# Mutating an antibody Fv against O-succinylbenzoic acid--CoA ligase

The target is O-succinylbenzoic acid--CoA ligase from Rhodococcus wratislaviensis.

Target sequence: MAYIDQDGWLFIVDRRTDMMLSGEVNIYPAEVEDVMRVNAAIDDIAVLGLPDDEWGQRVHAVVVPSSTVEAGDVLAREILSATARSLAKFKIPKTLEFHESLPYSPTGKLLRRVLRDELTH

Starting Fv, numbered sequentially along each chain: VH: EVQLVESGGGLVKPGGSLRLSCAASGYVSDDFISHWVRQAPGKGLEWIGYIFPAKNAIHYNEKFKTRFTISVDKAKNSAYLQMNSLRAEDTAVYYCTRNEALDLDLTYWGQGTLVTVSS VL: DIQMTQSPSSLSASVGDRVTITCRASEDISNYLAWYQQKPGKVPKLLIYDATKLRTGVPSRFSGTGSGTDYTLTISSLQPEDVATYFCQQDHTESMTFGQGTKLEIK

Predicted structure:
């Protein structure tokens, strides 16, 4: 599955790989999630592409915070700052929000499409 | 190997409540997903819902969401189905199930417990 | 919710026959489809997951095919022990839906 935004950027969403493109460079949500998941403030995470007026699509993170921390703008900046030490700049989520849980299939598969639909309505 | 044993079925009057239990033996993993499925006599399988404690995720078939509640007690290796406002149409064998591994479908099934809703 | 329609609802065949059961989803389920066998008086058993993958221990005469909305379970050579009701099931979304079942009998 793929789509092209109004600026001509090609976005490929593959059920098996879940890949995002920014220009000529592939961004794999799972790679970004794996790096960020190391942070003790994060209990769970989903990384996905959302529509963006400036870039056509932006890398967005939805984080379930650890029960030991308080969600908010301070935590979001701390998480993104820590992520920047481990990822190239274009892979760092441009935006981040907190949820209490993420959508899973009955067999434990993260449903990024369901999450994207929730976030774009 | 995981074994699942349901209990708590029986005869109940319409409007009543019943709590089913599912005891798991051999439980080792915190990332299990527990399901409830029912089968009315001579009918097909009907999924009720799941709970995925490791991800704080729970989801119900919309048909049951207002009357049925799924929960777990990790210390007792048990899952529960609380059924309220029971109707004759709820008469069925109730199974608890678990997936053997993430991304597999329903692999472990208990023997089922019969719930009969009748005057 | 995604509706799962099986056909036929019942089927009678002879030992050695090739048997085909179909399952249609109301929308694309991207191969998130399982097949179950339930023998009379027994609990269901998972046969096939992800549309085509055979669970360990399931006889190789069972196979699954399909994509999108249309899926098929095939038994290449029917055996007496294959008498059962067969169910398809999707889990493409947060919900799980079963087909109505197909009862398979031996002539």
């Amino acid at each position: 599955m793929a789509y092209i935004d109004q600026d001509g950027w090609l976005f490929i969403v593959d059920r098996r790989t879940d890949m995002m493109l920014s220009g000529e460079v592939n961004i794999y949500p799972a790679e970004v999630e794996d790096v960020m998941r190391v942070n003790a403030a994060i209990d769970d995470i989903a990384v996905l592409g959302l529509p963006d007026d400036e870039w056509g699509q932006r890398v967005h993170a939805v984080v379930v915070p650890s029960s030991t921390v308080e969600a908010g703008d301070v935590l979001a900046r701390e998480i993104l700052s820590a992520t920047a030490r481990s990822l190239a700049k274009f892979k760092i989520p441009k935006t981040l929000e907190f949820h209490e849980s993420l959508p899973y299939s009955p067999t434990g598969k993260l449903l990024r499409r369901v999450l994207r639909d929730e976030l774009t309505h | 190997e995981v074994q699942l044993v349901e209990s708590g079925g029986g005869l109940v009057k319409p409007g009543g409540s019943l709590r089913l239990s599912c005891a798991a033996s051999g439980y080792v993993s915190d990332d299990f997903i527990s399901h409830w499925v029912r089968q009315a006599p001579g009918k097909g399988l009907e999924w009720i819902g799941y709970i995925f404690p490791a991800k704080n995720a729970i989801h119900y078939n919309e048909k049951f969401k207002t009357r049925f509640t799924i929960s777990v007690d990790k210390a007792k290796n048990s899952a529960y189905l609380q059924m309220n406002s029971l109707r004759a149409e709820d008469t069925a064998v109730y199974y608890c199930t678990r997936n053997e591994a993430l991304d597999l479908d329903l692999t472990y099934w208990g023997q089922g417990t019969l719930v009969t809703v009748s005057s | 919710d995604i509706q799962m329609t099986q056909s036929p609802s019942s089927l009678s065949a002879s030992v050695g026959d090739r048997v085909t059961i179909t399952c249609r989803a109301s929308e694309d389920i991207s191969n998130y489809l399982a097949w179950y066998q339930q023998k009379p008086g027994k609990v269901p058993k998972l046969l096939i997951y992800d549309a085509t993958k055979l669970r360990t221990g399931v006889p190789s005469r069972f196979s699954g095919t399909g994509s999108g909305t249309d899926y098929t379970l095939t038994i290449s050579s029917l055996q007496p022990e294959d008498v059962a009701t067969y169910f398809c099931q999707q889990d493409h979304t947060e919900s799980m839906t079963f087909g109505q079942g197909t009862k398979l009998e031996i002539k």

All structures and binding effects described here are computed, not measured.

## The light-chain loops and the heavy-chain contacts

Candidate 1 combines heavy F52Y with light Y32D, T93D and E94P. Heavy Phe52 rests against target Tyr104 and Gly108, and light Tyr32 against target Lys109. Light Thr93 only grazes the target, while light Glu94 touches target Pro103 and Leu111, near the like-charged Glu118.

The combination is predicted to be beneficial and becomes the template for further mutations. Light Asp32 and Asp93 form salt bridges with target Lys109 and Arg113, respectively, and light Pro94 meets target Leu111 and Val114. Heavy Tyr52 keeps the old contacts, and the backbone hydrogen bond to target Thr107 passes from heavy Asp103 to Leu102. Better charge matching probably helps, though no mutation is tested alone.

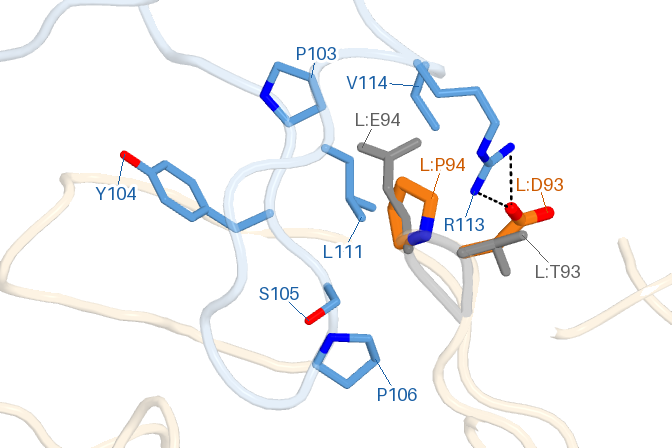
Light E94P and T93D near target Leu111, Arg113 and Val114, with old side chains gray, new ones orange and target residues blue. Throughout, dashed lines are the polar contacts of just the one model drawn; some don't hold up in repeat predictions, and the text doesn't count them.

Candidate 2 carries heavy Y50P, L102V and L104I with light M96P. Heavy Tyr50 hydrogen-bonds to the backbone of target Tyr104 and lies against Ser105 and Pro106, which light Met96 also touches. Heavy Leu102 lines target Thr107 through Lys109, and heavy Leu104 brushes Thr107. The calculation strongly disfavors this set and finds no reliable binding mode. The prolines may strip the cover from target Pro106 and distort the antibody's backbone.

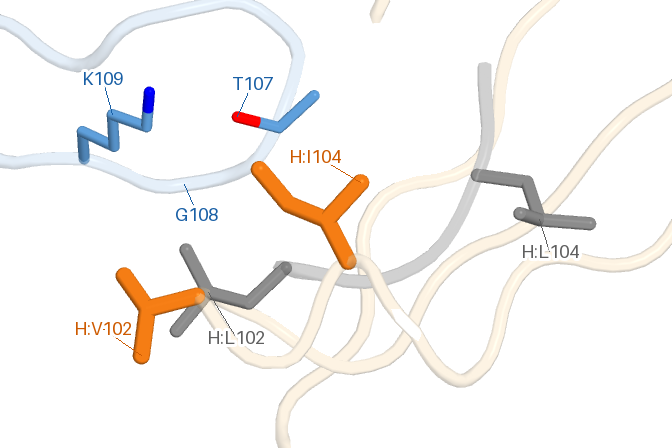
Heavy L102V and L104I beside target Thr107, Gly108 and Lys109.

Candidate 3 introduces heavy I33V and A101F with light H92F and D93L. Heavy Ile33 contacts target Thr107, which heavy Ala101 skims, while light His92 and Asp93 both make polar contacts with target Arg113. The result is predicted to be highly damaging, and the model cannot place the antibody with confidence. Nonpolar side chains probably serve the arginine poorly, and heavy Phe101 may crowd the target.

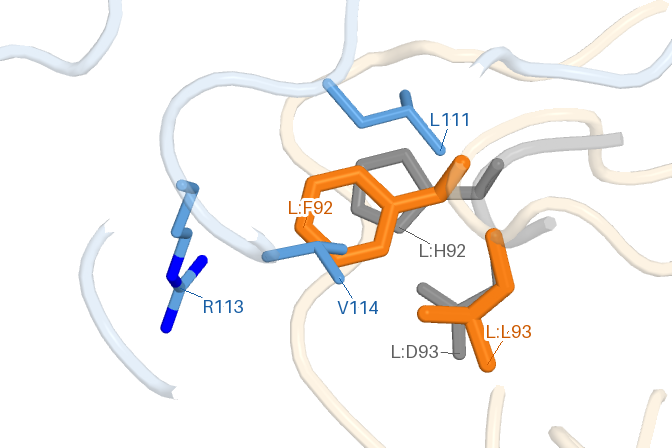
Light D93L and H92F near target Leu111, Arg113 and Val114.

Candidate 4 pairs heavy Y50F with heavy K55L. Tyr50 bonds through its hydroxyl to the backbone of target Tyr104, a residue that Lys55 also touches. By the model, this candidate is much less likely to bind, and its placement is uncertain. Phenylalanine lacks the hydroxyl, and leucine cannot make the salt bridge to target Asp44 seen in the starting design. Either loss could be responsible.

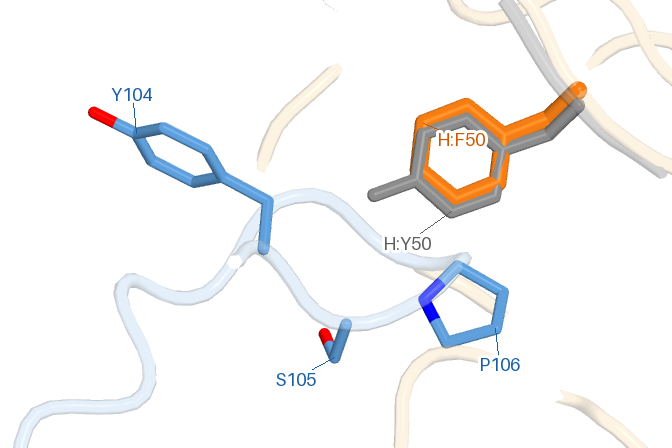
Heavy Y50F overlaid on the template's pose, with target Tyr104, Ser105 and Pro106.

Candidate 5 makes heavy D31N, Y52R and L106K with light P94L. Heavy Asp31 and Leu106 have no lasting target contact, heavy Tyr52 lies on target Tyr104 and Gly108, and light Pro94 on target Leu111 and Val114. The set is predicted to be neutral, so the template stays. Heavy Arg52 still leans on Tyr104 and hydrogen-bonds to the Gly108 backbone, while light Leu94 touches Pro103 and Leu111. Both replacements seem able to cover similar surface.

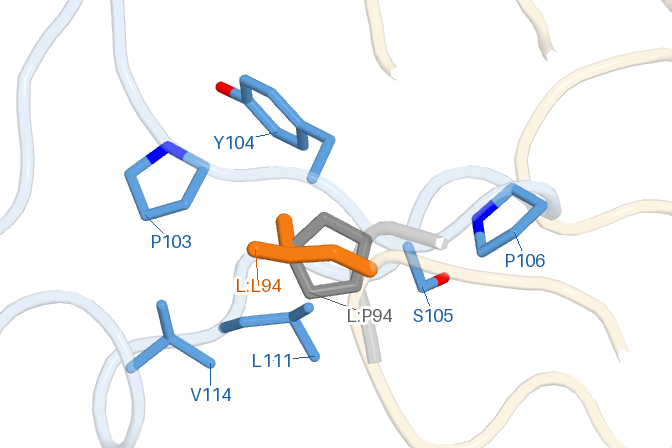
Light P94L near target Pro103, Leu111 and Val114.

Candidate 6 joins heavy L106K with light H92Y. Heavy Leu106 makes no steady contact, whereas light His92 rests against target Arg113 and hydrogen-bonds to it. The calculation favors this pair, which becomes the new template.

Light Tyr92 keeps both kinds of contact with Arg113, and heavy Leu104 settles against target Thr107. However, light Asp93 loses its salt bridge, and light Asp91 its hydrogen bond to Thr107 and its contact with Pro106. Heavy Lys106 remains off the interface. A larger aromatic ring may suit the arginine's flat charged group, but the contacts do not clearly explain the gain.

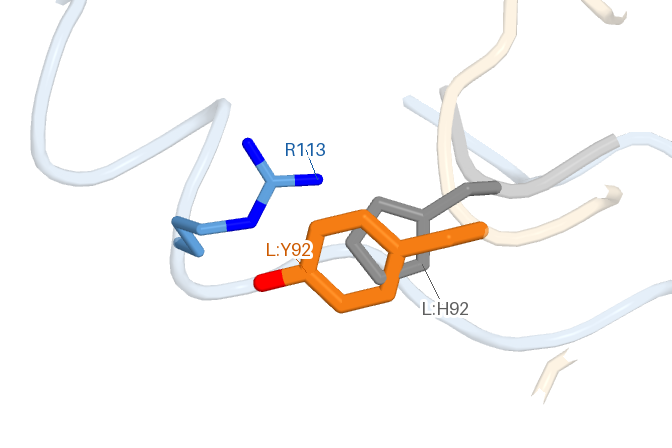
Light H92Y beside target Arg113.

## Around target Asp44, Tyr104 and Pro106

Candidate 7 combines heavy K55Q and light D93L. In this template, heavy Lys55 forms a salt bridge with target Asp44 and touches Tyr104, while light Asp93 only grazes target Pro106 and Arg113. The pair is predicted to be severely deleterious, with no dependable binding mode. Losing the lysine's charge is a plausible cause, though light Leu93 also appeared in candidate 3 and may contribute.

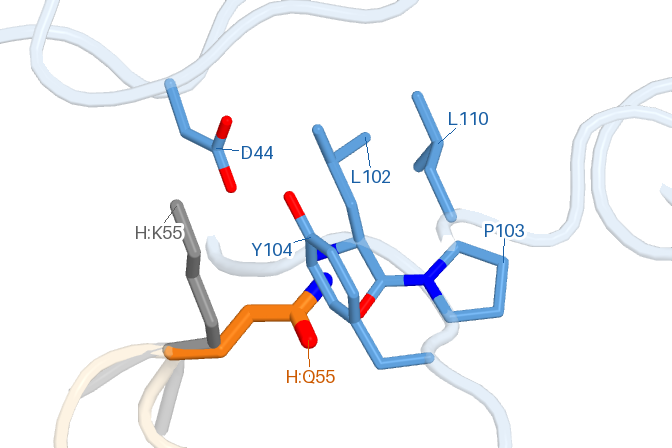
Heavy K55Q overlaid on the template's pose, near target Asp44 and Tyr104.

Candidate 8 carries heavy Y50K and K55Q with light D50N and P94I. Heavy Tyr50 and Lys55 both engage target Tyr104, and Lys55 also pairs with Asp44. Light Asp50 skims target Lys109, and light Pro94 touches Leu111. The model rates binding as far less likely and settles on no trustworthy arrangement. Removing the tyrosine and the salt bridge together probably leaves this side poorly anchored.

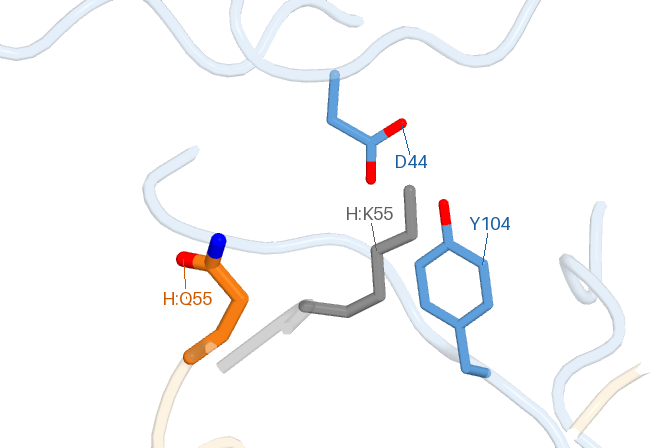
Heavy K55Q superimposed on the template's pose, with target Asp44 and Tyr104.

Candidate 9 introduces heavy Y50D and L102I with light D32G and P94R. Heavy Tyr50 covers target Ser105 and Pro106, and heavy Leu102 bonds to the Thr107 backbone. Light Asp32 pairs with target Lys109, and light Pro94 contacts Leu111. These mutations are strongly disfavored by the calculation, and the antibody shifts position. Light Arg94 gains a salt bridge with target Glu118, but heavy Asp50 retains only Pro106, heavy Ile102 disengages, and light Gly32 hardly reaches Lys109. The new charge pair apparently cannot repay those losses.

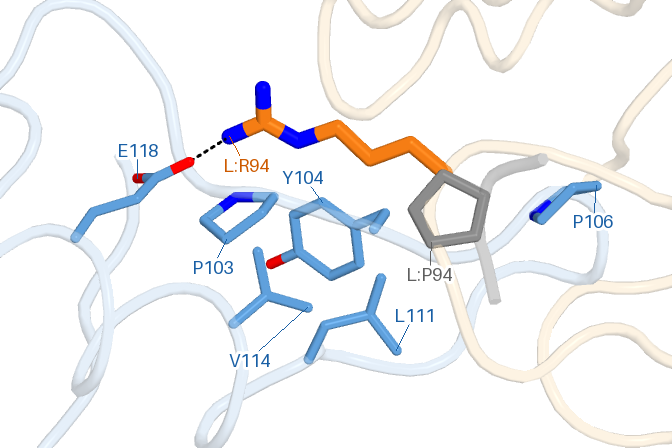
Light P94R near target Pro103, Leu111, Val114 and Glu118.

## Along target Thr107 and its neighbors

Candidate 10 pairs heavy I33Q with light K53Q. Heavy Ile33 sits against target Thr107, and light Lys53 has no persistent contact. The pair is predicted to be deleterious. Heavy Gln33 touches both Pro106 and Thr107, and light Asp91 regains Pro106, so lost contacts do not explain the result. Burying a polar amide without a hydrogen-bond partner may be costly.

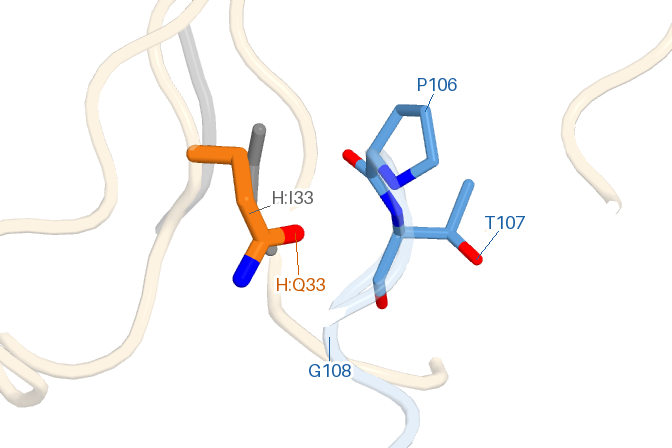
Heavy I33Q beside target Pro106, Thr107 and Gly108.

Candidate 11 makes heavy L102N and light D50Q. Heavy Leu102 bonds backbone to backbone with target Thr107 and lies along Gly108 and Lys109, which light Asp50 brushes. The changes are predicted to be tolerated without benefit and are not kept. Heavy Asn102 preserves the backbone bond and trades the Lys109 contact for a hydrogen bond to the Gly108 backbone. Light Gln50 makes no steady contact, while light Asp93 regains its bridge to target Arg113. The exchanges seem to balance.

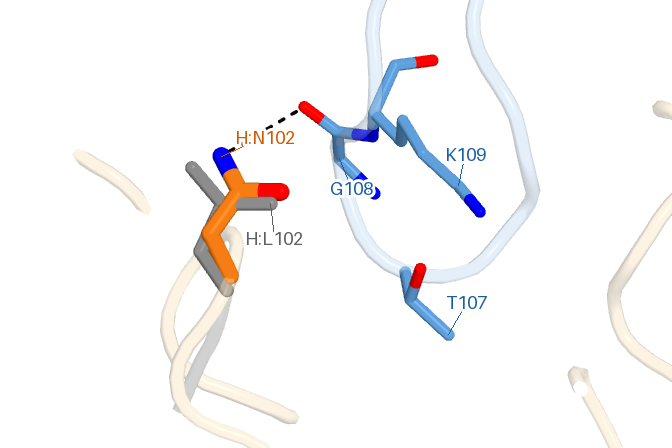
Heavy L102N alongside target Thr107, Gly108 and Lys109.

Candidate 12 changes only the heavy chain, with H35M, Y50T, A57V and N99Q. His35 and Tyr50 flank target Pro106 and hydrogen-bond to the target backbone, while Ala57 and Asn99 make only glancing contact. The predicted effect is very damaging. Heavy Met35 disengages, Thr50 keeps only Pro106, and Val57 stays marginal. Heavy Gln99 and His59 add backbone bonds to target Thr107 and Tyr104, and light Asp50 pairs with Lys109. These additions apparently cannot replace the rings around Pro106.

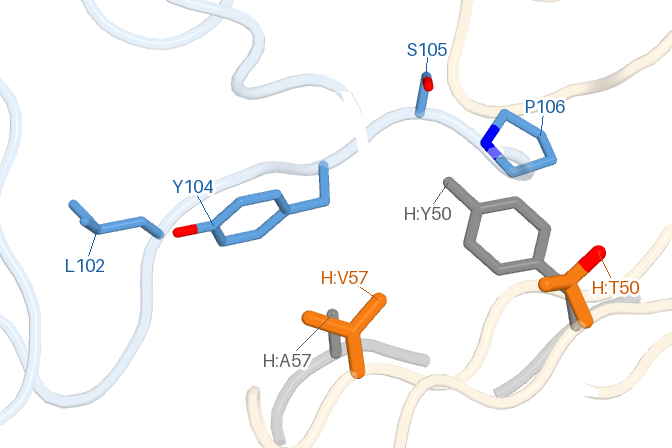
Heavy Y50T and A57V near target Leu102, Tyr104, Ser105 and Pro106.

Candidate 13 combines heavy Y52S and N56R with light S30Y and D32S. Heavy Tyr52 covers target Tyr104 and Gly108, and heavy Asn56 grazes target Ser101. Light Ser30 has no steady partner, and light Asp32 pairs with target Lys109. The model finds this candidate much less likely to bind. Neither new serine holds a contact, nor does light Tyr30. Heavy Arg56 bridges to target Asp43, but heavy Lys55 loses Asp44. The serines are probably too short to replace what was removed.

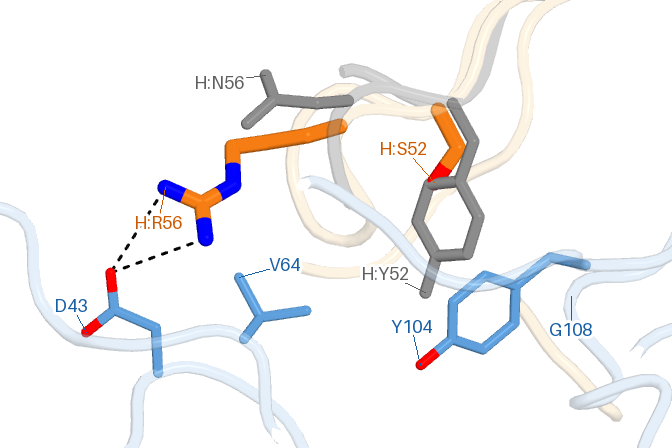
Heavy N56R and Y52S near target Asp43, Tyr104 and Gly108.

Candidate 14 carries heavy I33H, A57G, N99Y and A101L. Ile33 contacts target Thr107, which Asn99 and Ala101 skim, and Ala57 brushes target Leu102 and Tyr104. The calculation heavily disfavors the set and yields no credible placement. Bulkier side chains converging on Thr107 may leave the target loop too little room.

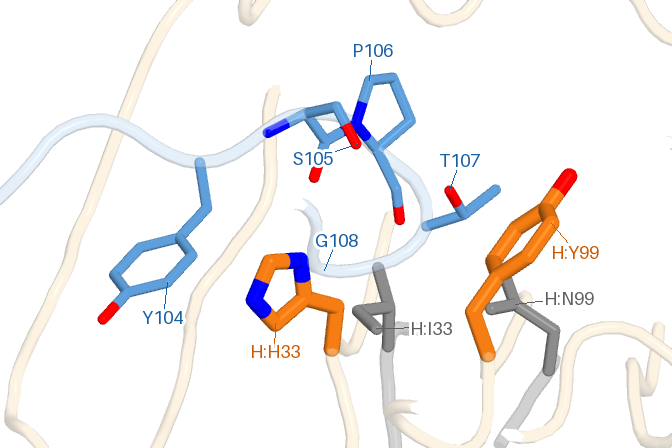
Heavy I33H and N99Y near target Pro106, Thr107 and Gly108.

## What the predictions favor at this site

The best design is candidate 6, carrying heavy F52Y and L106K with light Y32D, H92Y, T93D and E94P. It is predicted to be far more likely to bind than the starting Fv, although its modelled interface is only moderately certain.

Its sequence: VH: EVQLVESGGGLVKPGGSLRLSCAASGYVSDDFISHWVRQAPGKGLEWIGYIYPAKNAIHYNEKFKTRFTISVDKAKNSAYLQMNSLRAEDTAVYYCTRNEALDLDKTYWGQGTLVTVSS VL: DIQMTQSPSSLSASVGDRVTITCRASEDISNDLAWYQQKPGKVPKLLIYDATKLRTGVPSRFSGTGSGTDYTLTISSLQPEDVATYFCQQDYDPSMTFGQGTKLEIK

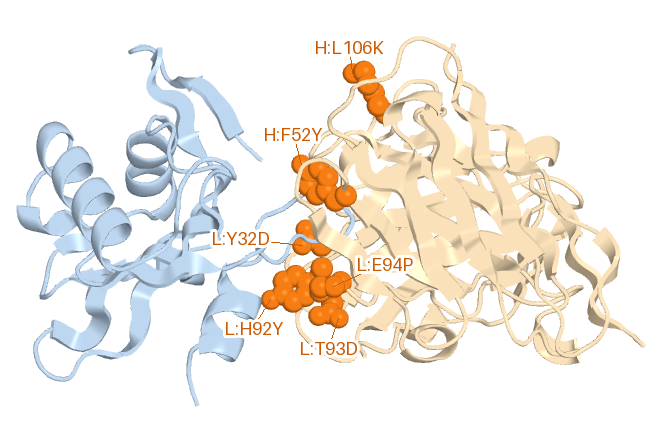
The whole final complex, with the target pale blue, the antibody pale orange and side chains that differ from the start as orange spheres.

The predictions favor a close grip on the target loop from Tyr104 to Lys109. Heavy His35 and Tyr50 supply rings that hydrogen-bond to its backbone and, with light Met96, enclose Pro106. Target Thr107 appears to suit nonpolar heavy Ile33 and Leu104, plus a backbone bond from heavy position 102, where leucine or asparagine serves. Heavy position 52 seems to need a large side chain, such as tyrosine or arginine, against target Tyr104.

Around that loop, the model favors heavy Lys55 opposite target Asp44, light Asp32 opposite Lys109, light Tyr92 and Asp93 near Arg113, and proline or leucine at light position 94 against Leu111.

Because mutations come in groups, individual effects remain inferences. The predictions argue against replacing heavy Tyr50, neutralizing heavy Lys55 or light Asp32, putting leucine at light position 93, crowding target Thr107, or giving up central contacts for a salt bridge at the rim.